# Fitting a helical minibinder to a Niemann-Pick type C2-like protein

The site on this Niemann-Pick disease type-C2 like protein from Obtectomera posed a mixed chemical problem. Its strands and loops placed greasy side chains among charges and backbone polar groups, so a binder had to cover the former without stranding the latter away from water.

Target sequence: MALYSSLLFAAFLGCGLAEFNVVTTRLCREVDASACTVNEVRIDPCVNSRLCHLKKGKNAKVSFDFTPQFSTTKLKTGLFGLKNGAEIPFDALYNADACTLTSCPTEAGKTQTLDFSLHIGKKLPTGNFEFKWKLWNEDNESQMCCYRTNVRLV

Starting binder, 64 residues: QGIYMTEEDRRRLIEIAEQGDFEEFFDFVRRLQEESRRRRRRRRSSEEDMLLLAKIFDKYFMND

Here is the predicted structure of the unmutated complex.
Amino acid sequence: MALYSSLLFAAFLGCGLAEFNVVTTRLCREVDASACTVNEVRIDPCVNSRLCHLKKGKNAKVSFDFTPQFSTTKLKTGLFGLKNGAEIPFDALYNADACTLTSCPTEAGKTQTLDFSLHIGKKLPTGNFEFKWKLWNEDNESQMCCYRTNVRLV
Amino acid sequence: QGIYMTEEDRRRLIEIAEQGDFEEFFDFVRRLQEESRRRRRRRRSSEEDMLLLAKIFDKYFMND
């Protein structure tokens, strides 16, 4: 009887509640919010939902739900790092085919999930950084989902 | 956000990246992007220069 209670307690702690947080995001300034809703963003590991701590040399698994108001078979994605007024594209997702990471075609008004594992380079400095993530219709770039989130590289 | 880089800009950016100077790398990119925003028309493909920026950043800071 006591053995199972201890196991349940350990299993609860082992769920890593701080590692599976829904993270705080902001809309990008350059988008029309009516074109797409970013419903929820989840990052694993993440110990602070307002400022995810991402360990250098490790992967951060990102999963996010979005509801496009457009249909396309040509969904593209780009990920950018922002710091000190500079915006640098990540090669891993440079004008990349988002259909390899989420369902295509998109359907207007239908929520779907994109999944990606981002490697955090060891040579990056410790400190605060901002990610900007874009998804867009290749045939009409005004049809875009875009969010920003703050992270700290540790 | 776009960027336009001369051949000398590209060489300088690579030098900074080779030295591992992250702060100078981002500061140099910021200055180039500010200069690029002041231009009214594109003289060269910004997409090619953005791709080059992505490749340099990946090689020297993201690739372990």
């Amino acid at each position: 009887m006591a053995l199972y209670s201890s196991l349940l307690f350990a299993a609860f702690l082992g769920c890593g509640l701080a590692e599976f947080n829904v993270v705080t995001t902001r809309l990008c300034r350059e988008v029309d919010a009516s074109a797409c809703t970013v419903n929820e963003v989840r990052i694993d590991p993440c110990v602070n939902s307002r400022l995810c701590h991402l360990k250098k040399g490790k992967n951060a698994k990102v999963s996010f739900d979005f509801t496009p108001q457009f249909s396309t078979t040509k969904l593209k994605t780009g990920l950018f790092g922002l710091k000190n007024g500079a915006e640098i594209p990540f090669d891993a997702l440079y004008n990349a085919d988002a259909c390899t990471l989420t369902s295509c075609p998109t359907e207007a008004g239908k929520t779907q999930t994109l999944d990606f594992s981002l490697h955090i380079g060891k040579k990056l400095p410790t400190g605060n950084f901002e990610f900007k993530w874009k998804l867009w219709n290749e045939d009409n770039e005004s049809q875009m989902c875009c969010y920003r989130t703050n992270v700290r590289l540790v | 956000q776009g960027i336009y880089m001369t051949e000398e800009d590209r060489r300088r950016l690579i030098e900074i990246a080779e030295q591992g100077d992250f702060e100078e790398f981002f500061d140099f990119v910021r200055r180039l992007q500010e200069e690029s925003r002041r231009r009214r028309r594109r003289r060269r493909s910004s997409e090619e220069d953005m791709l080059l920026l992505a490749k340099i950043f990946d090689k020297y800071f993201m690739n372990d």

All structures and shifts in binding came from computation, with none measured experimentally. Each mutant was made from, and compared with, the incumbent, meaning the best design so far. Mutations were always in the binder and were carried forward only when the mutant became the incumbent.

## 1. Glu23→Asp + Phe57→Tyr

Glu23 in helix 2 hydrogen-bonded to target Asn84, while Phe57 in helix 3 lay against target Ile88, Phe90 and Leu124. The mutant was a poorer predicted binder. Asp23 lost the bond and Tyr57 lost Phe90, so shorter reach, a hydroxyl in a greasy patch, or both could have been responsible.

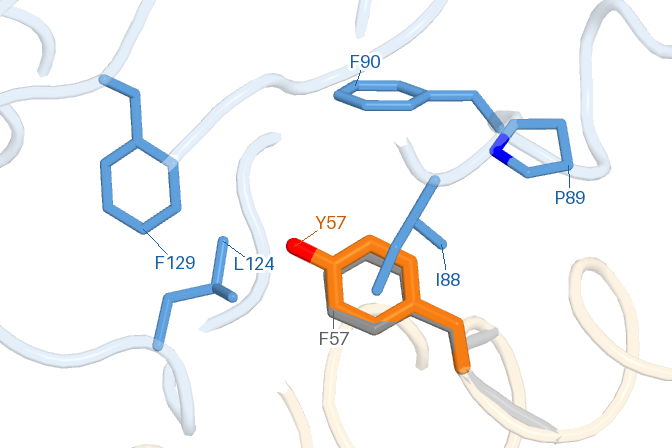
Phe57→Tyr, old side chain gray and new orange, with target residues including Ile88, Phe90 and Leu124 in blue. Only one of the repeated predictions is pictured each time, with dashes for its possible hydrogen bonds; the text follows the consensus of the predictions, so the two can differ.

## 2. Leu53→Ala

Leu53 in helix 3 covered target Ile88 and Pro89. Trimming it was expected to reduce affinity sharply. Alanine held neither residue, and new polar contacts from helix 2 apparently could not replace the lost hydrophobic burial.

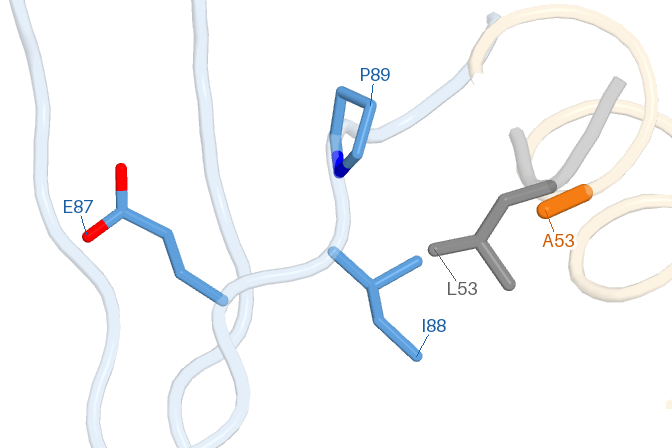
Leu53→Ala beside target Glu87, Ile88 and Pro89.

## 3. Arg30→Ile

Arg30 in helix 2 rested on target Gly85 and Ala86. The mutation was expected to hurt. Isoleucine met target Asn84 and Ala86, and its branched hydrocarbon may have suited this polar turn poorly.

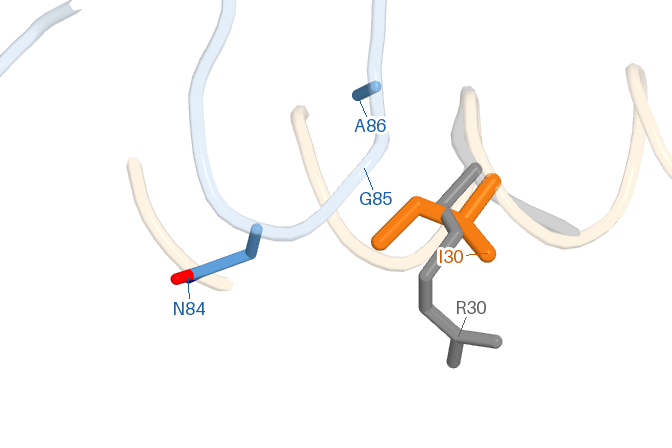
Arg30→Ile beside target Asn84, Gly85 and Ala86.

## 4. Phe26→Tyr + Asp64→Tyr

Phe26 in helix 2 touched target Lys83, Ala86, Ile88 and Phe129, and terminal Asp64 hydrogen-bonded to target His119 and the Lys122 backbone. The pair was predicted to be damaging. Tyr26 bonded to the target's Gly81 backbone but lost Phe129, while Tyr64 found no stable partner. Either loss could have mattered.

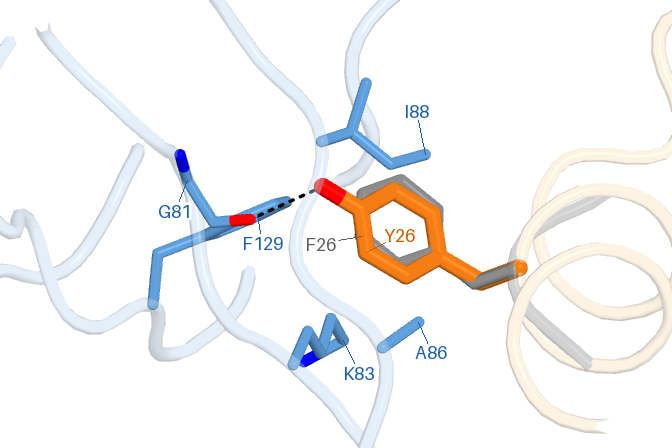
Phe26→Tyr among target Gly81, Lys83, Ile88 and Phe129.

## 5. Arg30→Thr

Threonine replaced the arginine lying over target Gly85 and Ala86. Predicted affinity was essentially unchanged, and the incumbent stayed. Thr30 hydrogen-bonded to the backbone of target Asn84 and Ala86, perhaps compensating in a way that isoleucine, also branched, could not.

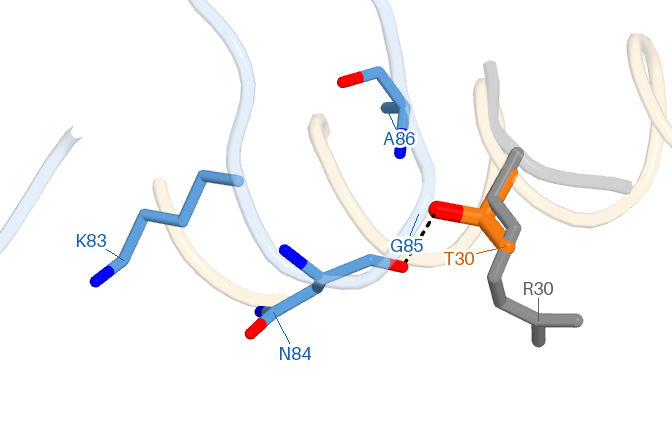
Arg30→Thr beside target Asn84, Gly85 and Ala86.

## 6. Leu53→Ala + Tyr60→Val

Leu53 sat on target Ile88 and Pro89, whereas Tyr60 only grazed target Lys123. This mutant was a much poorer predicted binder. Val60 remained peripheral and Ala53 lost both partners, which, judging from mutant 2, was probably enough to explain the drop.

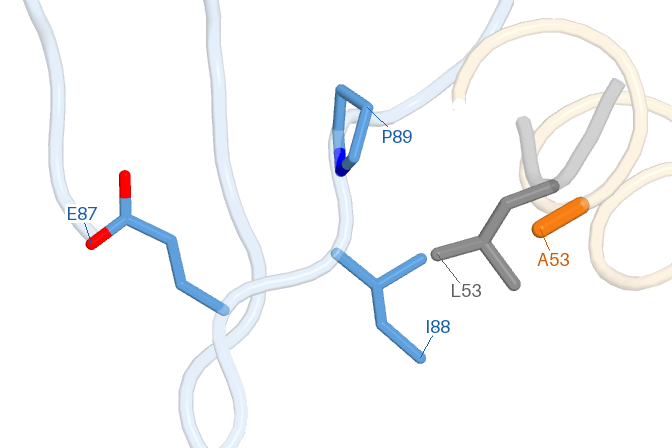
Leu53→Ala opposite target Ile88 and Pro89.

## 7. Gln33→Ala + Phe57→Met

Gln33 in helix 2 hydrogen-bonded to the target's Glu87 backbone, and Phe57 spanned target Ile88, Phe90 and Leu124. Together the mutations were expected to hurt badly. The bond vanished and Met57 kept only Ile88. A flexible chain may have covered less than the ring, though neither mutation was tested alone.

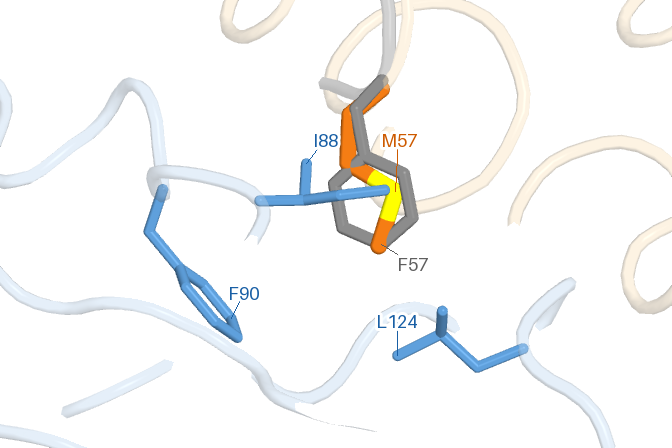
Phe57→Met with target Ile88, Phe90 and Leu124.

## 8. Leu51→Met + Leu53→Lys

Leu51 in helix 3 met target Tyr94 through packing and a backbone hydrogen bond, while Leu53 covered target Ile88 and Pro89. The combination was predicted to be severely damaging. Met51 kept only the packing, and Lys53 merely brushed Ile88. Charge at hydrophobic position 53 was the likelier culprit, but was not isolated.

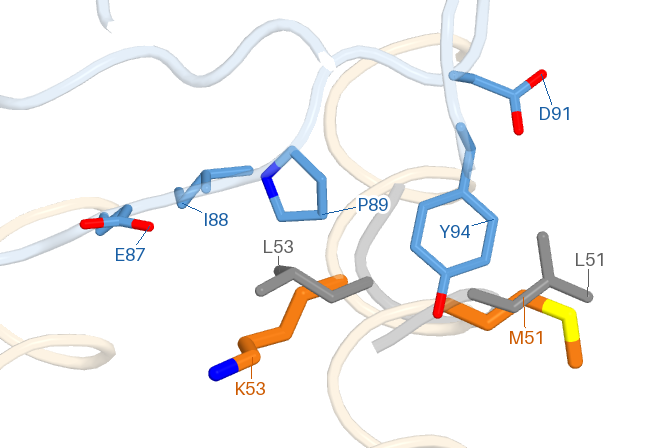
Leu51→Met + Leu53→Lys near target Ile88, Pro89 and Tyr94.

## 9. Gln33→Gly + Phe57→Val

Gln33 held the target's Glu87 backbone, and Phe57 bridged target Ile88, Phe90 and Leu124. Shrinking both was expected to reduce affinity greatly. Gly33 made no lasting contact and Val57 reached only Ile88. Valine was probably too short, and glycine may also have loosened helix 2.

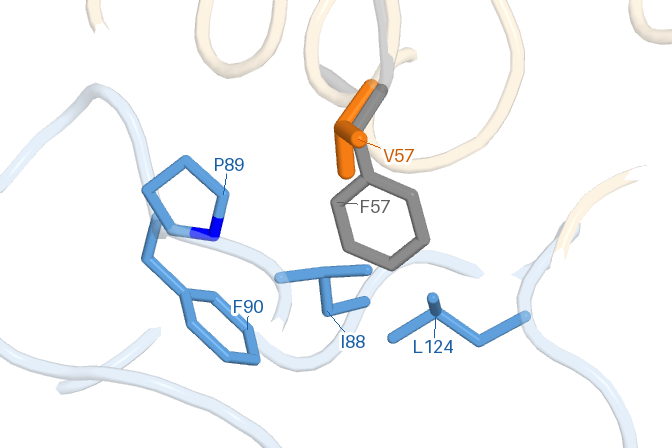
Phe57→Val with target Ile88, Phe90 and Leu124.

## 10. Phe57→Asp

Here the ring touching target Ile88, Phe90 and Leu124 was changed alone. The result was a far poorer predicted binder. Its placement on the target was too uncertain for contacts to be read, but burying a carboxylate among hydrophobic side chains would plausibly be costly.

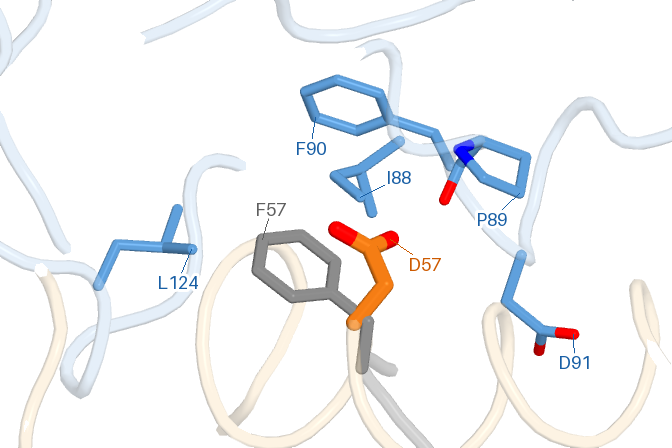
Phe57→Asp with target Ile88, Phe90, Asp91 and Leu124.

## 11. Asp58→Glu

Asp58 in helix 3 lay against another acid, target Asp91. Lengthening it was predicted to be tolerated, without displacing the incumbent. Glu58 kept the same charge and neighbor, so any repulsion presumably persisted.

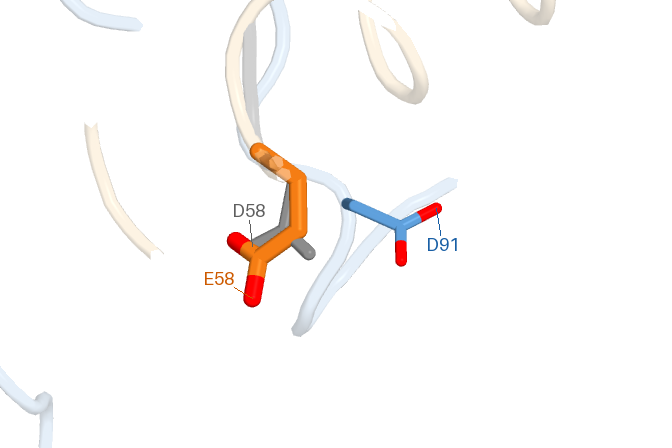
Asp58→Glu beside target Asp91.

## 12. Met62→Thr

Met62, late in helix 3, touched target Phe90 and Leu124. The mutation was expected neither to help nor to hurt, and was not kept. Threonine retained both contacts, suggesting that methionine's length was unnecessary.

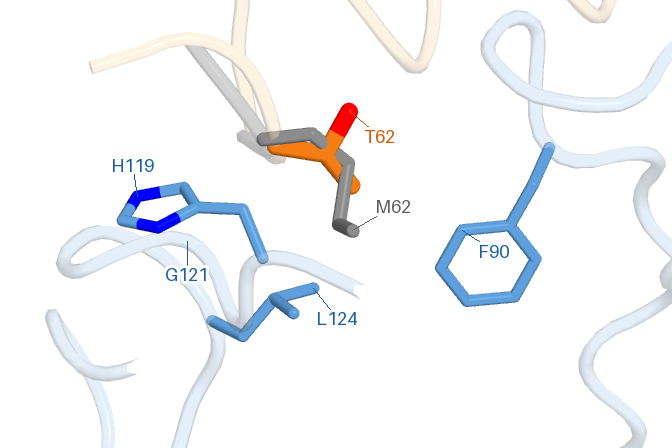
Met62→Thr near target Phe90 and Leu124.

## 13. Gln33→Asn + Phe61→Gln

Gln33 bonded to the target's Glu87 backbone, while Phe61 skimmed the target loop from Gly121 to Leu124. The pair was predicted to be highly damaging. Yet Asn33 kept the bond and Gln61 still skimmed the loop, so local contacts explained little. Binder Phe22 and Phe26 changed partners, possibly reflecting a wider shift.

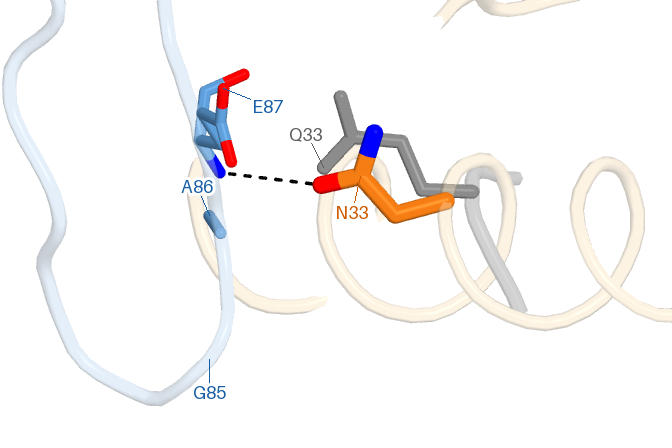
Gln33→Asn beside target Gly85, Ala86 and Glu87.

## 14. Ala54→Ile

Ala54 in helix 3 sat against target Pro89 and Asp91. Enlarging it was expected to reduce affinity. Ile54 additionally reached target Tyr94, but binder Glu47 and Leu51 lost their backbone hydrogen bonds to that residue. The bulk may have wedged the helix out of position.

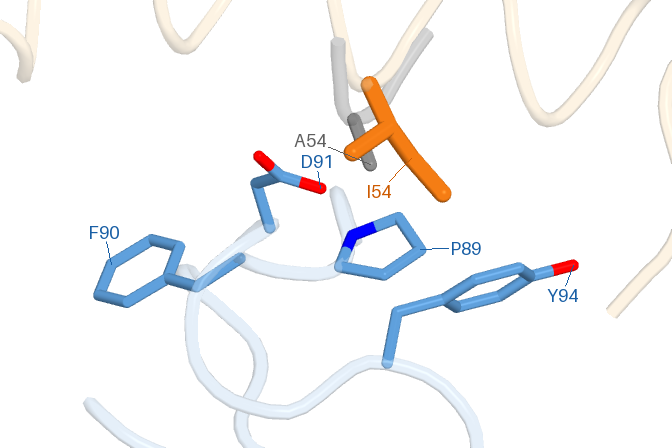
Ala54→Ile against target Pro89, Asp91 and Tyr94.

## 15. Phe26→Gln + Asp64→Tyr

Phe26 contacted target Lys83, Ala86, Ile88 and Phe129, and Asp64 engaged target His119, Gly121 and Lys122. Changing both gave a poorer predicted binder. Gln26 touched only target Lys83 and Asn84, and Tyr64 leaned on His119 without hydrogen bonds. Lost hydrophobic cover and lost polar anchoring were both plausible causes.

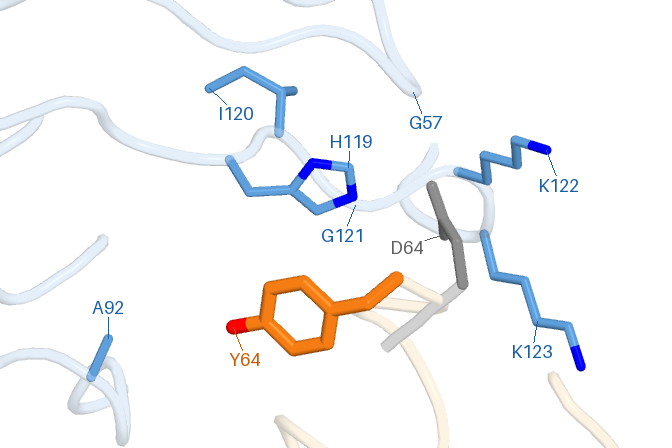
Asp64→Tyr near target His119, Gly121 and Lys122.

## 16. Ala54→Gly

This mutation removed the methyl group facing target Pro89 and Asp91. It was expected to enhance affinity, and the mutant became the incumbent. Gly54 hardly touched either residue, while binder Met50 gained packing against target Phe80, and binder Gln33 against target Glu87. Although some other contacts were lost, the contrast with isoleucine suggested that less bulk let the helix settle better.

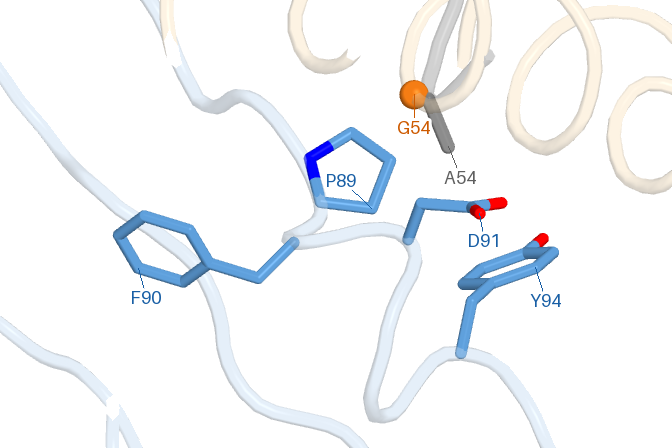
Ala54→Gly against target Pro89 and Asp91.

## 17. Leu53→Phe

In the Gly54 incumbent, Leu53 still covered target Ile88 and Pro89. An aromatic replacement was expected to hurt. Phe53 only grazed Ile88, suggesting that this position needed leucine's shape as well as its greasiness.

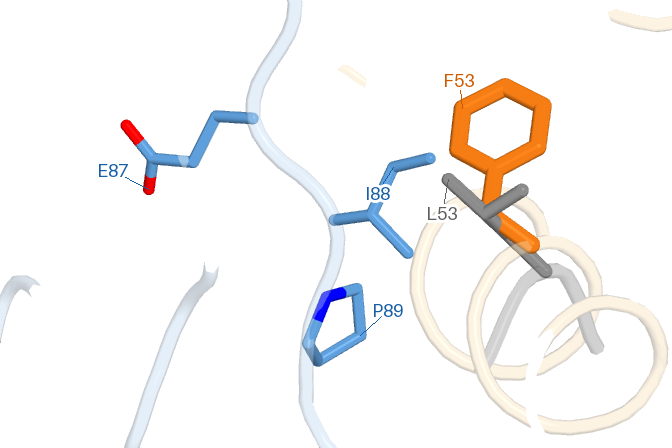
Leu53→Phe beside target Glu87, Ile88 and Pro89.

## 18. Leu53→Phe + Tyr60→Ile

Leu53 rested on target Ile88 and Pro89, with Tyr60 at the fringe near target Lys123. This mutant was a much poorer predicted binder. Both new residues made only glancing contacts. The drop exceeded that for Phe53 alone, implying a role for Tyr60 that its target contacts did not explain.

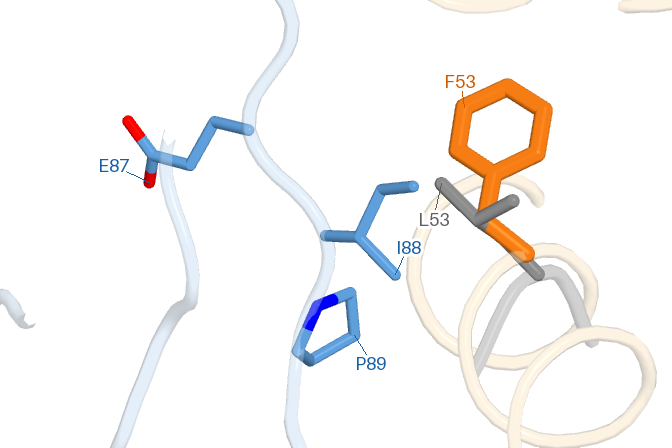
Leu53→Phe opposite target Ile88 and Pro89.

## 19. Phe22→Ser + Arg30→Gly

Phe22 in helix 2 touched target Lys83, Leu124, Pro125 and Phe129, and Arg30 lay on target Gly85 and Ala86. The pair was predicted to be advantageous and was carried forward. Ser22 kept only Pro125, and Gly30 scarcely met the turn. However, binder Phe26 traded Ala86 for Pro125, and binder Asp27 gained a hydrogen bond to target Asn84. Smaller residues may have let helix 2 reseat, though neither mutation could be credited alone.

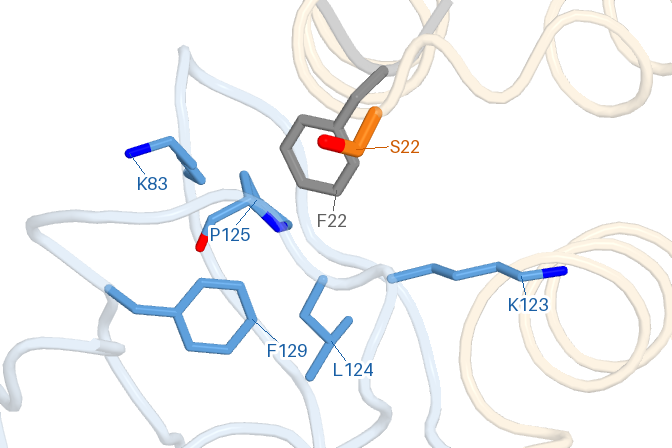
Phe22→Ser among target Lys83, Leu124, Pro125 and Phe129.

## The final design and what the predictions favored

The best design was mutant 19, carrying Phe22→Ser + Arg30→Gly + Ala54→Gly. It was a far better predicted binder than the start, with a confidently modelled interface.

Final sequence: QGIYMTEEDRRRLIEIAEQGDSEEFFDFVGRLQEESRRRRRRRRSSEEDMLLLGKIFDKYFMND

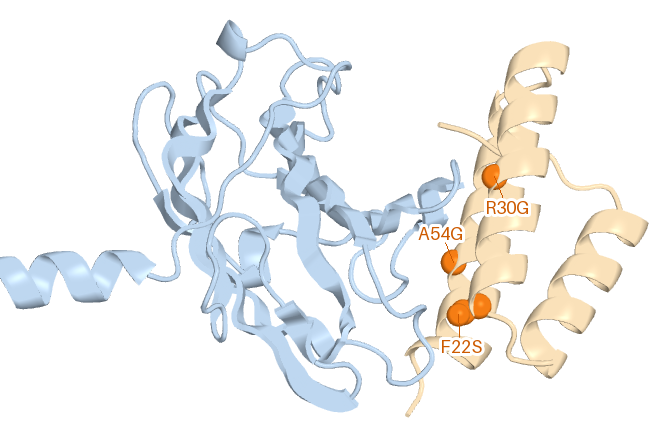
The final complex, with the target pale blue, the binder pale orange and the mutated side chains as orange spheres.

The predictions favored well-fitted hydrophobic cover for target Ile88, Pro89, Phe90 and Leu124, supplied by leucine at binder position 53 and phenylalanine at 57. They also favored keeping the binder's Phe26 and Phe61 rings and its hydrogen-bonding Gln33 and Asp64, although that evidence came only from paired mutations.

Around this core, they favored small binder residues: glycine at 54, and serine at 22 together with glycine at 30. Glutamate at 58 and threonine at 62 were tolerated. The choices to avoid for predicted affinity were shrinking or charging positions 53 and 57, putting a ring at 53, and placing a bulky branched hydrocarbon at 30 or 54.